Tuning a nanobody against a Streptomycetaceae DNA-binding protein

A surface of helices and loops that mixes apolar side chains with charged ones poses an awkward chemical problem. A binder has to cover the greasy parts closely enough to exclude water, without stranding a charge or crowding the backbone. Here that surface belonged to a DNA-binding protein from Streptomycetaceae, possibly a single domain of it, and the binder was a 119-residue nanobody.

Target sequence: MTAKATRKAAIPTQAAPPSIESLERLTPERVVELGLTTHTASTLKKKAQRHQIHHHREGGVPTGRIYFTREDCAKNTAAEAFGPVALSA

Starting nanobody: QVKLEESGGGLVQAGRSLRLSCAASEHLSSMDVLGWFRQAPGKERESVAVIISSGYITSYADSVKGRFTISRDNAKKTLYLQMNSLKPEDTAVYYCAAAYFSIRWKSSWGQGTQVTVSS

Co-folded model of the target and the binder:
């Protein structure tokens, strides 16, 4: 008995890697899904609201929805990975 | 634990180019984040360029955008920083660093290479 192929909706998109444009406005949930953070989406939202990480707001206004650019993700990840580590061996 | 060793620093005239290399003891694809950092005398260390393991996501400090390029050669286990149109303000010790999301942070940093840009 062959297993049913019901994973179509859950098949990770095997499409080409996201274009640079699609990576420029990532929701907190999408950042987590893409493996670009160690935080949960909830944590990313809290940190962004407290101005503790690089982020953007839709429309550039304080009430806009939070999103992350590719650059935001790289800067946030670098800060967490390499933050206050002393340079002495 | 990975060992990182920078090379390629030196004294160079403003407007010229320099390429830094960082040799790693492990395959670069096994690291989640790779980056170049710099520290000028009396200043805090700052991020210069970062590449996430996929290779599709990079970030640069605003002061180096358009002039510096991070890249890697997986076959040679080497991370590069191509520095074009150098300015005296780029003078610093440059460090290579690597990190893993799933491992507690330990210093995975090179010893640094001095870059001095004269006018």
């Amino acid at each position: 008995m062959t297993a049913k192929a019901t994973r179509k909706a859950a098949i990770p998109t095997q499409a080409a890697p996201p274009s640079i444009e699609s990576l420029e406005r990532l929701t907190p949930e999408r950042v987590v899904e893409l493996g670009l953070t160690t935080h949960t989406a909830s944590t990313l939202k809290k940190k962004a609201q407290r101005h503790q990480i690089h982020h953007h707001r839709e429309g550039g206004v304080p009430t806009g929805r939070i999103y992350f650019t590719r650059e935001d993700c790289a800067k946030n990840t670098a800060a967490e990975a390499f933050g206050p580590v002393a340079l002495s061996a | 634990q990975v060992k990182l060793e920078e090379s390629g620093g030196g004294l160079v005239q403003a407007g010229r180019s320099l390429r830094l290399s960082c040799a790693a003891s492990e395959h670069l694809s096994s690291m989640d984040v790779l980056g170049w950092f710099r520290q000028a005398p009396g200043k805090e260390r700052e991020s210069v360029a970062v590449i996430i393991s996929s290779g599709y996501i990079t970030s640069y400090a605003d002061s180096v955008k358009g002039r510096f390029t991070i890249s890697r050669d997986n076959a040679k286990k080497t991370l590069y920083l191509q520095m074009n149109s150098l300015k005296p303000e780029d003078t610093a010790v440059y460090y290579c660093a690597a990190a893993y999301f799933s491992i507690r942070w330990k210093s995975s940093w090179g010893q640094g290479t001095q870059v001095t840009v004269s006018s």

All structures and binding outcomes here were predicted from modelled interfaces, not measured. Numbering runs sequentially along each chain rather than by an antibody scheme, and every mutation was in the nanobody. The starting design, the first running best, had no reliable docking position.

1. The first mutant combined Y to H at position 100 with W to G at position 105, both in CDR3. With these present, the predicted hold on the target stayed about the same. H100 only grazed the target's A81, and G105 found no lasting partner. Neither was kept.

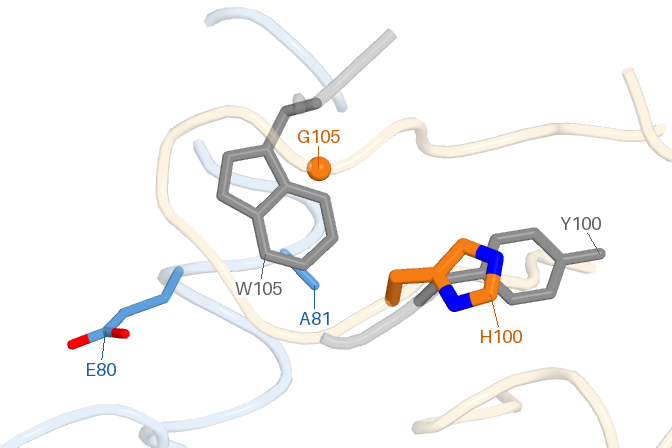
Y to H at 100 and W to G at 105 near target E80 and A81, with old side chains gray, new ones orange and target residues blue. These views use one predicted model apiece and draw its polar contacts as dashes; the description keeps to bonds found in a majority of the models.

2. With W to H at position 105 alone, predicted recognition was about equal to that of the running best. The smaller, more polar ring left the nanobody still without a convincing pose, and W105 stayed.

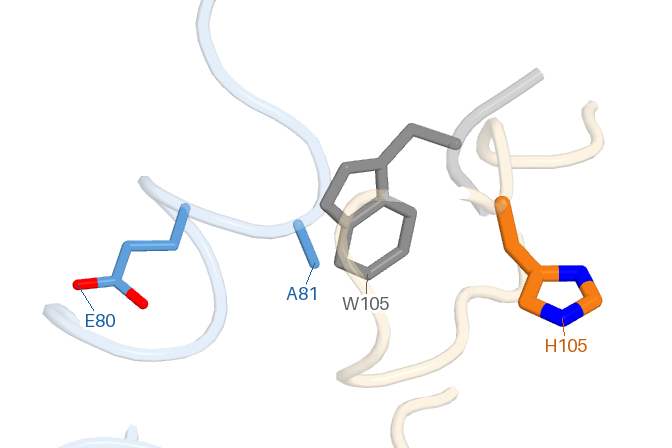
W to H at 105, with target E80 and A81.

3. The mutant with Y to D at position 56, in CDR2, was expected to bind more tightly and became the running best. D56 made no consistent contact with the target, so contacts did not explain the gain. There was now a credible pose, however, with CDR2 against the target's L36 and the helix around A74, and CDR3 around its A81 and F82.

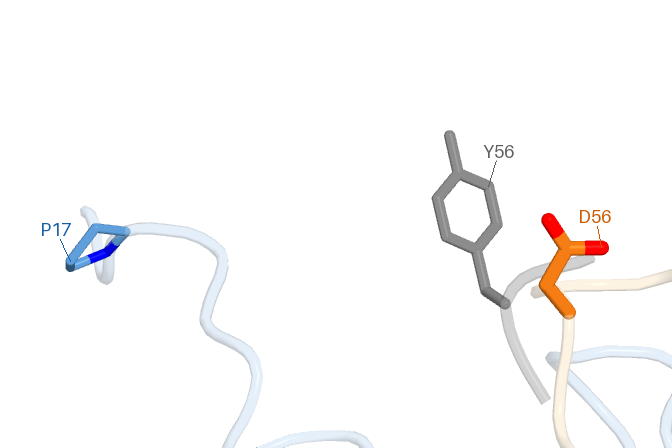
Y to D at 56, with target P17.

4. Introducing A to V at position 99, in CDR3, lowered predicted binding. A99 had rested against the target's A81 and F82, and with valine the pose became uncertain. A methyl group probably already filled the available space.

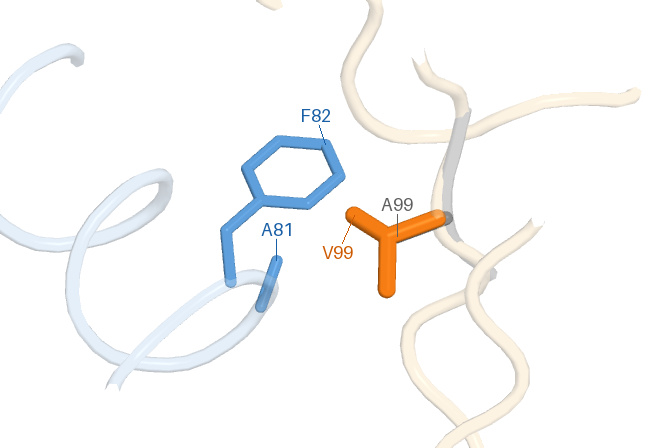
A to V at 99, laid onto the earlier pose, with target A81 and F82.

5. For A to F at position 97, also in CDR3, the predicted outlook was much poorer. A97 had lain against the target's F82, whereas the mutant had no dependable pose. Aromatic rings can pair well, but this one likely claimed room that F82 needed.

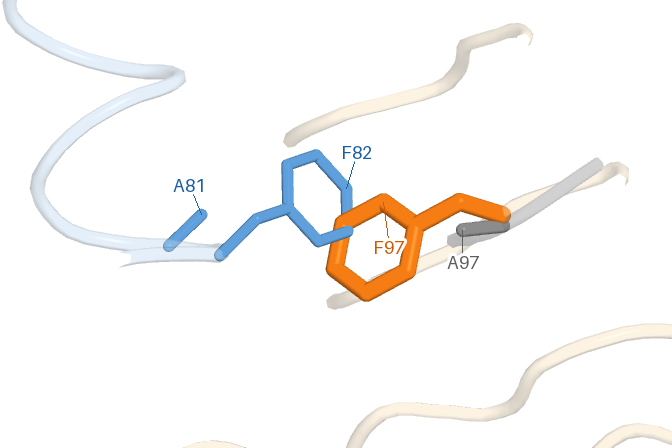
A to F at 97, laid onto the earlier pose, with target A81 and F82.

6. A to L at position 99 strongly disfavored complex formation in the prediction. The alanine's fit against target A81 and F82 again gave way to uncertain docking. Leucine, unlike valine, is unbranched at the beta carbon, which pointed to bulk as the shared problem.

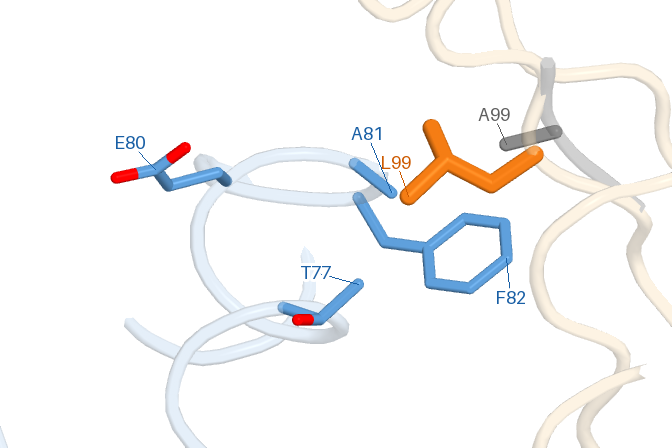
A to L at 99, laid onto the earlier pose, with target T77, E80, A81 and F82.

7. With I to N at position 52, in CDR2, and A to M at position 99, the predicted hold loosened greatly. I52 had covered the target's L36, C73, A74 and T77, and A99 its A81 and F82, but the mutant had no settled pose. An amide on a largely apolar patch and extra bulk at 99 were both plausible causes.

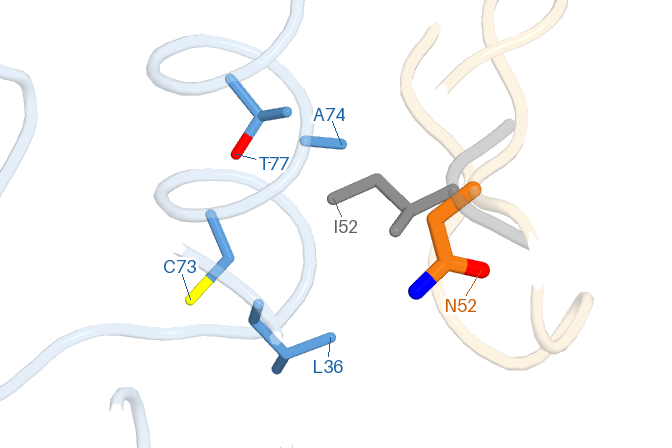
I to N at 52, laid onto the earlier pose, with target L36, C73, A74 and T77.

8. With I to V at position 57, in CDR2, predicted recognition roughly matched the running best. Valine met the target's L36 and R70 just as isoleucine had, so the extra carbon seemed dispensable. With nothing gained, I57 stayed.

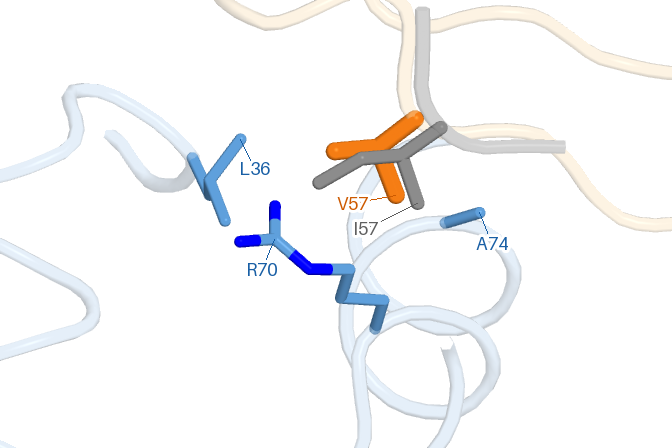
I to V at 57, with target L36, R70 and A74.

9. The mutant with W to E at position 105 was expected to bind less tightly. In the running best, the indole spread across the target's T38, T77, E80 and A81. Glutamate gave up that broad surface and would have brought a like charge near E80, either of which might explain why the pose became unreliable.

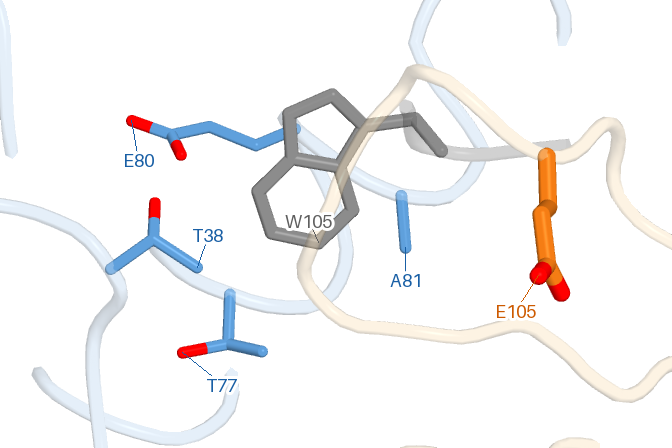
W to E at 105, laid onto the earlier pose, with target T38, T77, E80 and A81.

10. Introducing V to L at position 33, in CDR1, reduced predicted binding. V33 had fitted against the target's T77 and F82, and the leucine mutant could not be placed with confidence. Both side chains are apolar, so size or shape was the likely difficulty.

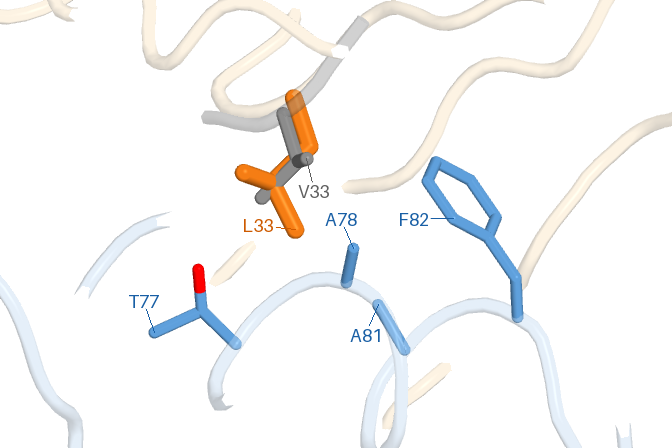
V to L at 33, with target T77, A78, A81 and F82.

11. For S to I at position 54, in CDR2, the predicted outlook was neutral. Serine's hydrogen bond to the backbone of target L34 was exchanged for apolar contact with L36. The nanobody's I52 also lost touch with target C73, and its W109 with target V85. Gains and losses apparently balanced, and the mutation was dropped.

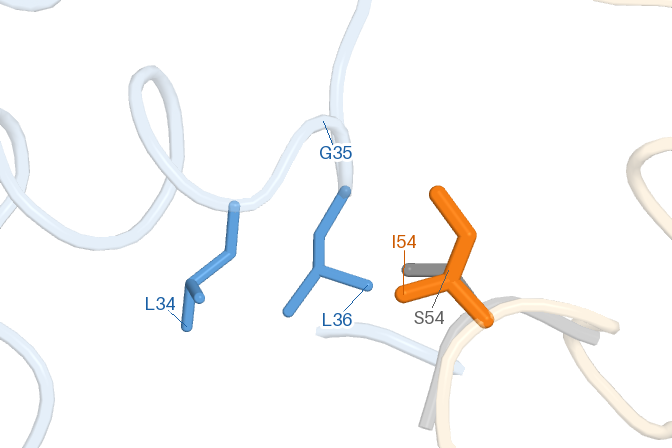
S to I at 54, with target L34, G35 and L36.

12. A to I at position 99 was predicted to disfavor complex formation. As with the other enlargements, no trustworthy pose remained, reinforcing the inference that target A81 and F82 left room for little more than alanine.

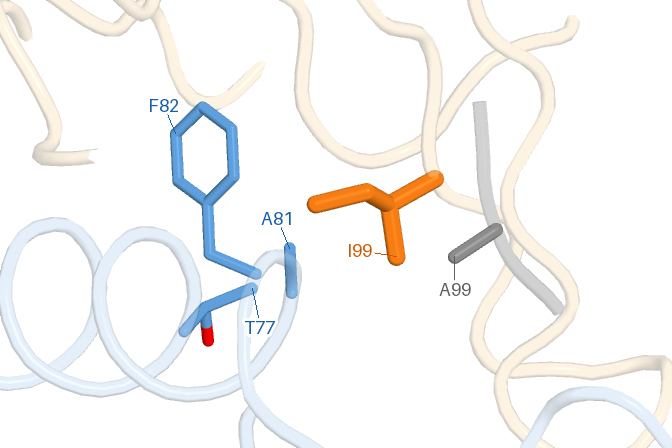
A to I at 99, with target T77, A81 and F82.

13. With I to L at position 52 and I to R at position 57, the predicted hold loosened. The two isoleucines had shared the target's L36, with I52 also on C73, A74 and T77, and I57 on R70. The mutant's docking was ill defined. An arginine beside target R70 could have been repelled, but this pair did not separate the two effects.

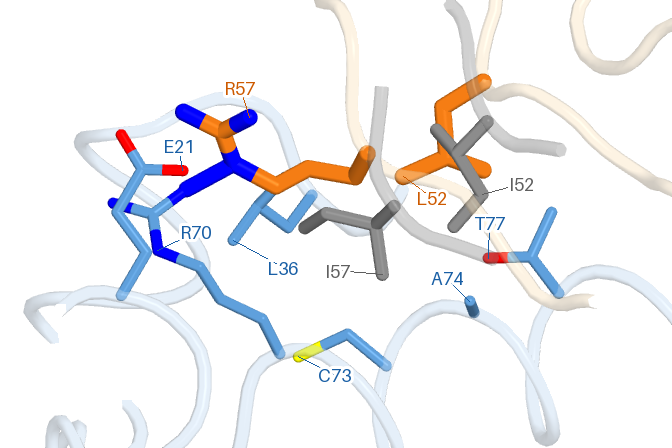
I to L at 52 and I to R at 57, with target L36, R70, C73, A74 and T77.

14. With S to R at position 54 and F to T at position 101, in CDR3, predicted recognition improved, and both were carried forward. R54 kept the hydrogen bond to the target's L34 backbone and added contact with G35. F101 had leaned on target T38 and T77, while T101 merely brushed T38. Elsewhere, the nanobody's V33 reached target A78 and its S59 hydrogen-bonded to E71, although its I52 left C73. Better seating of CDR2 was a plausible explanation, but neither mutation could be credited alone.

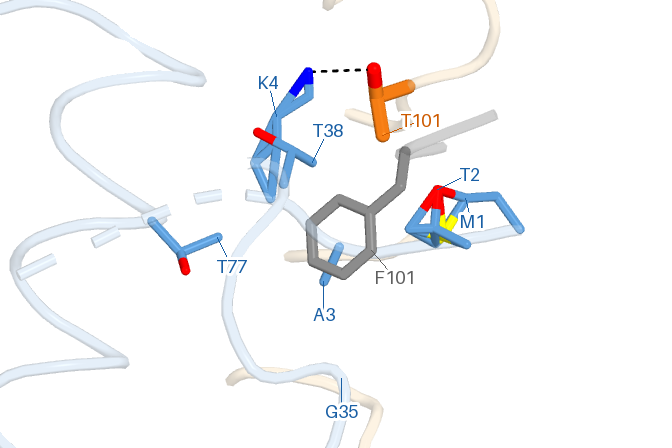
F to T at 101, with target residues including G35, T38 and T77.

15. The mutant with I to R at position 52 and T to P at position 101 was expected to bind far less tightly. I52 had sat on the target's A74 and T77, with T101 just reaching T38, and now no pose was convincing. Burying a charge against the helix and constraining CDR3 with proline could each have been costly.

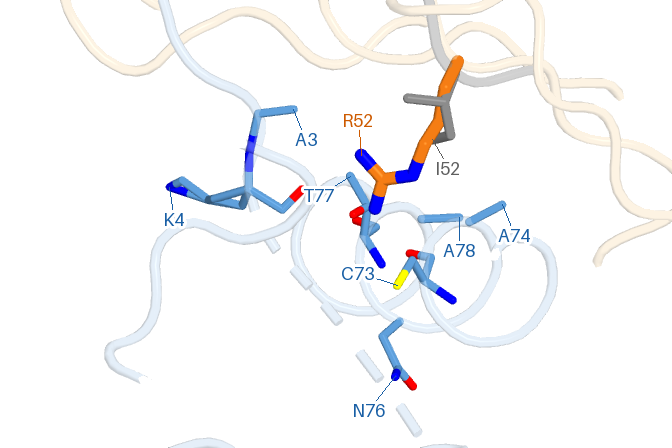
I to R at 52, laid onto the earlier pose, with target residues including C73, A74, T77 and A78.

16. Introducing A to E at position 97 and W to Y at position 105 sharply lowered predicted binding and left the docking unresolved. A97 had touched target F82, while W105 had covered T77, E80 and A81 and hydrogen-bonded to E80. A carboxylate is a poor partner for a phenyl face, and tyrosine offers less surface than tryptophan, so either may have contributed.

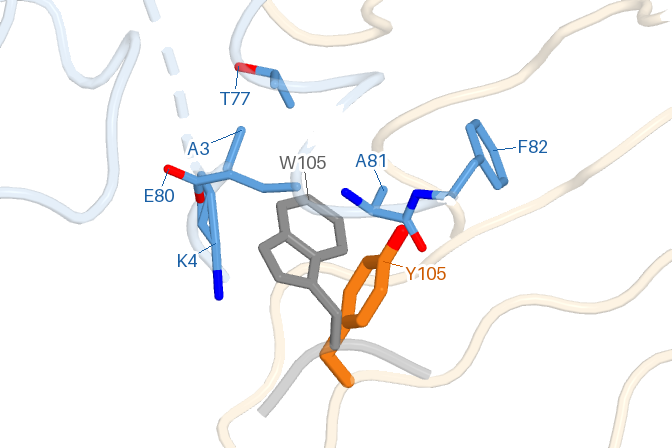
W to Y at 105, laid onto the earlier pose, with target residues including T77, E80, A81 and F82.

17. For W to G at position 105 alone, the predicted outlook was poorer. Glycine replaced neither the packing on target T77, E80 and A81 nor the hydrogen bond to E80. The pose shifted, the nanobody's W109 left target F82, and its R54 switched its hydrogen bond from the backbone of target L34 to that of G35. Removing the indole had presumably mattered little in the first two mutants because the starting design had no settled interface to lose.

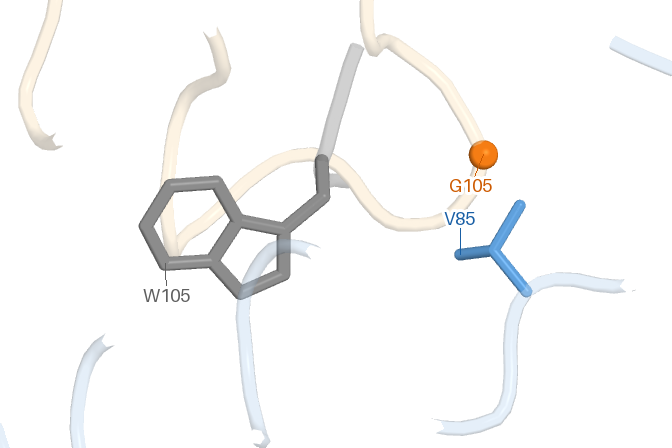
W to G at 105, with the old binder laid onto the new pose and target V85 drawn.

18. I to L at position 52 alone was predicted to favor complex formation, giving a new running best. Leucine met the same target residues, A74 and T77, but the pose shifted, bringing the nanobody's V33 onto target T77 and its R54 onto L36. Moving the branch point outward may have let these neighbors settle closer. This also cast suspicion on R57 in mutant 13, although the background had since changed.

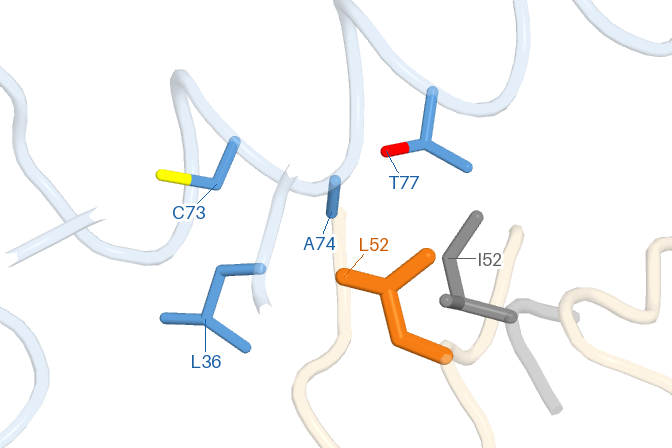
I to L at 52, with target L36, C73, A74 and T77.

19. With L to F at position 52 and S to R at position 107, in CDR3, the predicted hold loosened greatly. F52 added target L36 to leucine's contacts with A74 and T77. R107 kept serine's contact with target F82, added A81, and hydrogen-bonded to the backbone of E80 and A81. The pose moved, and the nanobody's T101 and W105 packed against target T38. However, its V50 lost target A74, R54 lost L36, and S59 lost its hydrogen bond to E71. One or both larger side chains may have levered CDR2 out of place, and neither was kept.

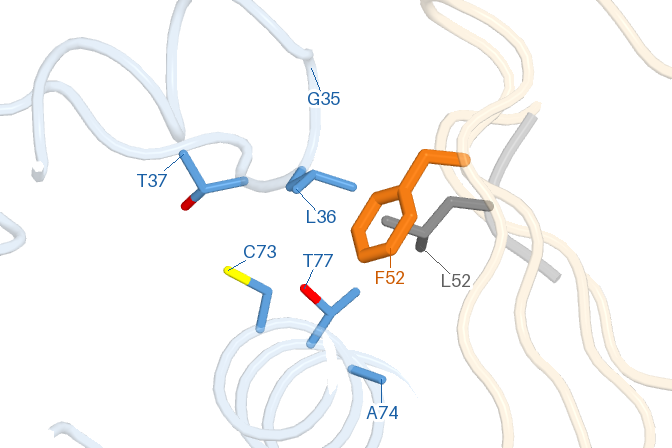
L to F at 52, with target residues including L36, C73, A74 and T77.

The best design overall was mutant 18, carrying L52, R54, D56 and T101. It was predicted to bind far better than the start, although its modelled interface was only moderately certain.

Final nanobody: QVKLEESGGGLVQAGRSLRLSCAASEHLSSMDVLGWFRQAPGKERESVAVILSRGDITSYADSVKGRFTISRDNAKKTLYLQMNSLKPEDTAVYYCAAAYTSIRWKSSWGQGTQVTVSS

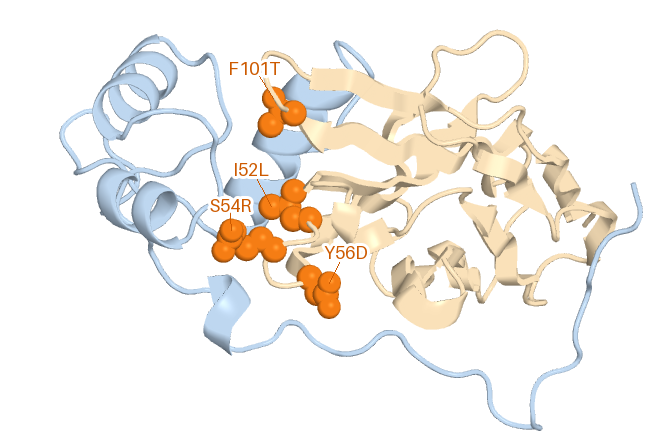
The final complex, with the target pale blue, the nanobody pale orange and side chains that differ from the start as orange spheres.

The predictions favored a close-fitting, mostly apolar surface around the target's F82, supplied by the nanobody's V33, A97, A99 and S107 and by framework residues F37 and W109. Alanine was preferred at 97 and 99, and valine over leucine at 33. Beside them, a broad indole at 105 suited the target's T77, E80 and A81.

On the CDR2 side, the predictions favored medium aliphatic side chains: V50 on target A74 and A78, leucine at 52 on A74 and T77, and isoleucine or valine at 57 on L36 and R70. The nanobody's R54 lay along target G35 and L36, while its S59 hydrogen bond and K65 salt bridge satisfied target E71. D56 helped for reasons the contacts did not reveal, and R54 and T101 were supported only as a pair. The changes to avoid were added bulk at 33, 97 or 99, loss of the indole at 105 and, less certainly, polar or oversized groups at 52 or a positive charge at 57.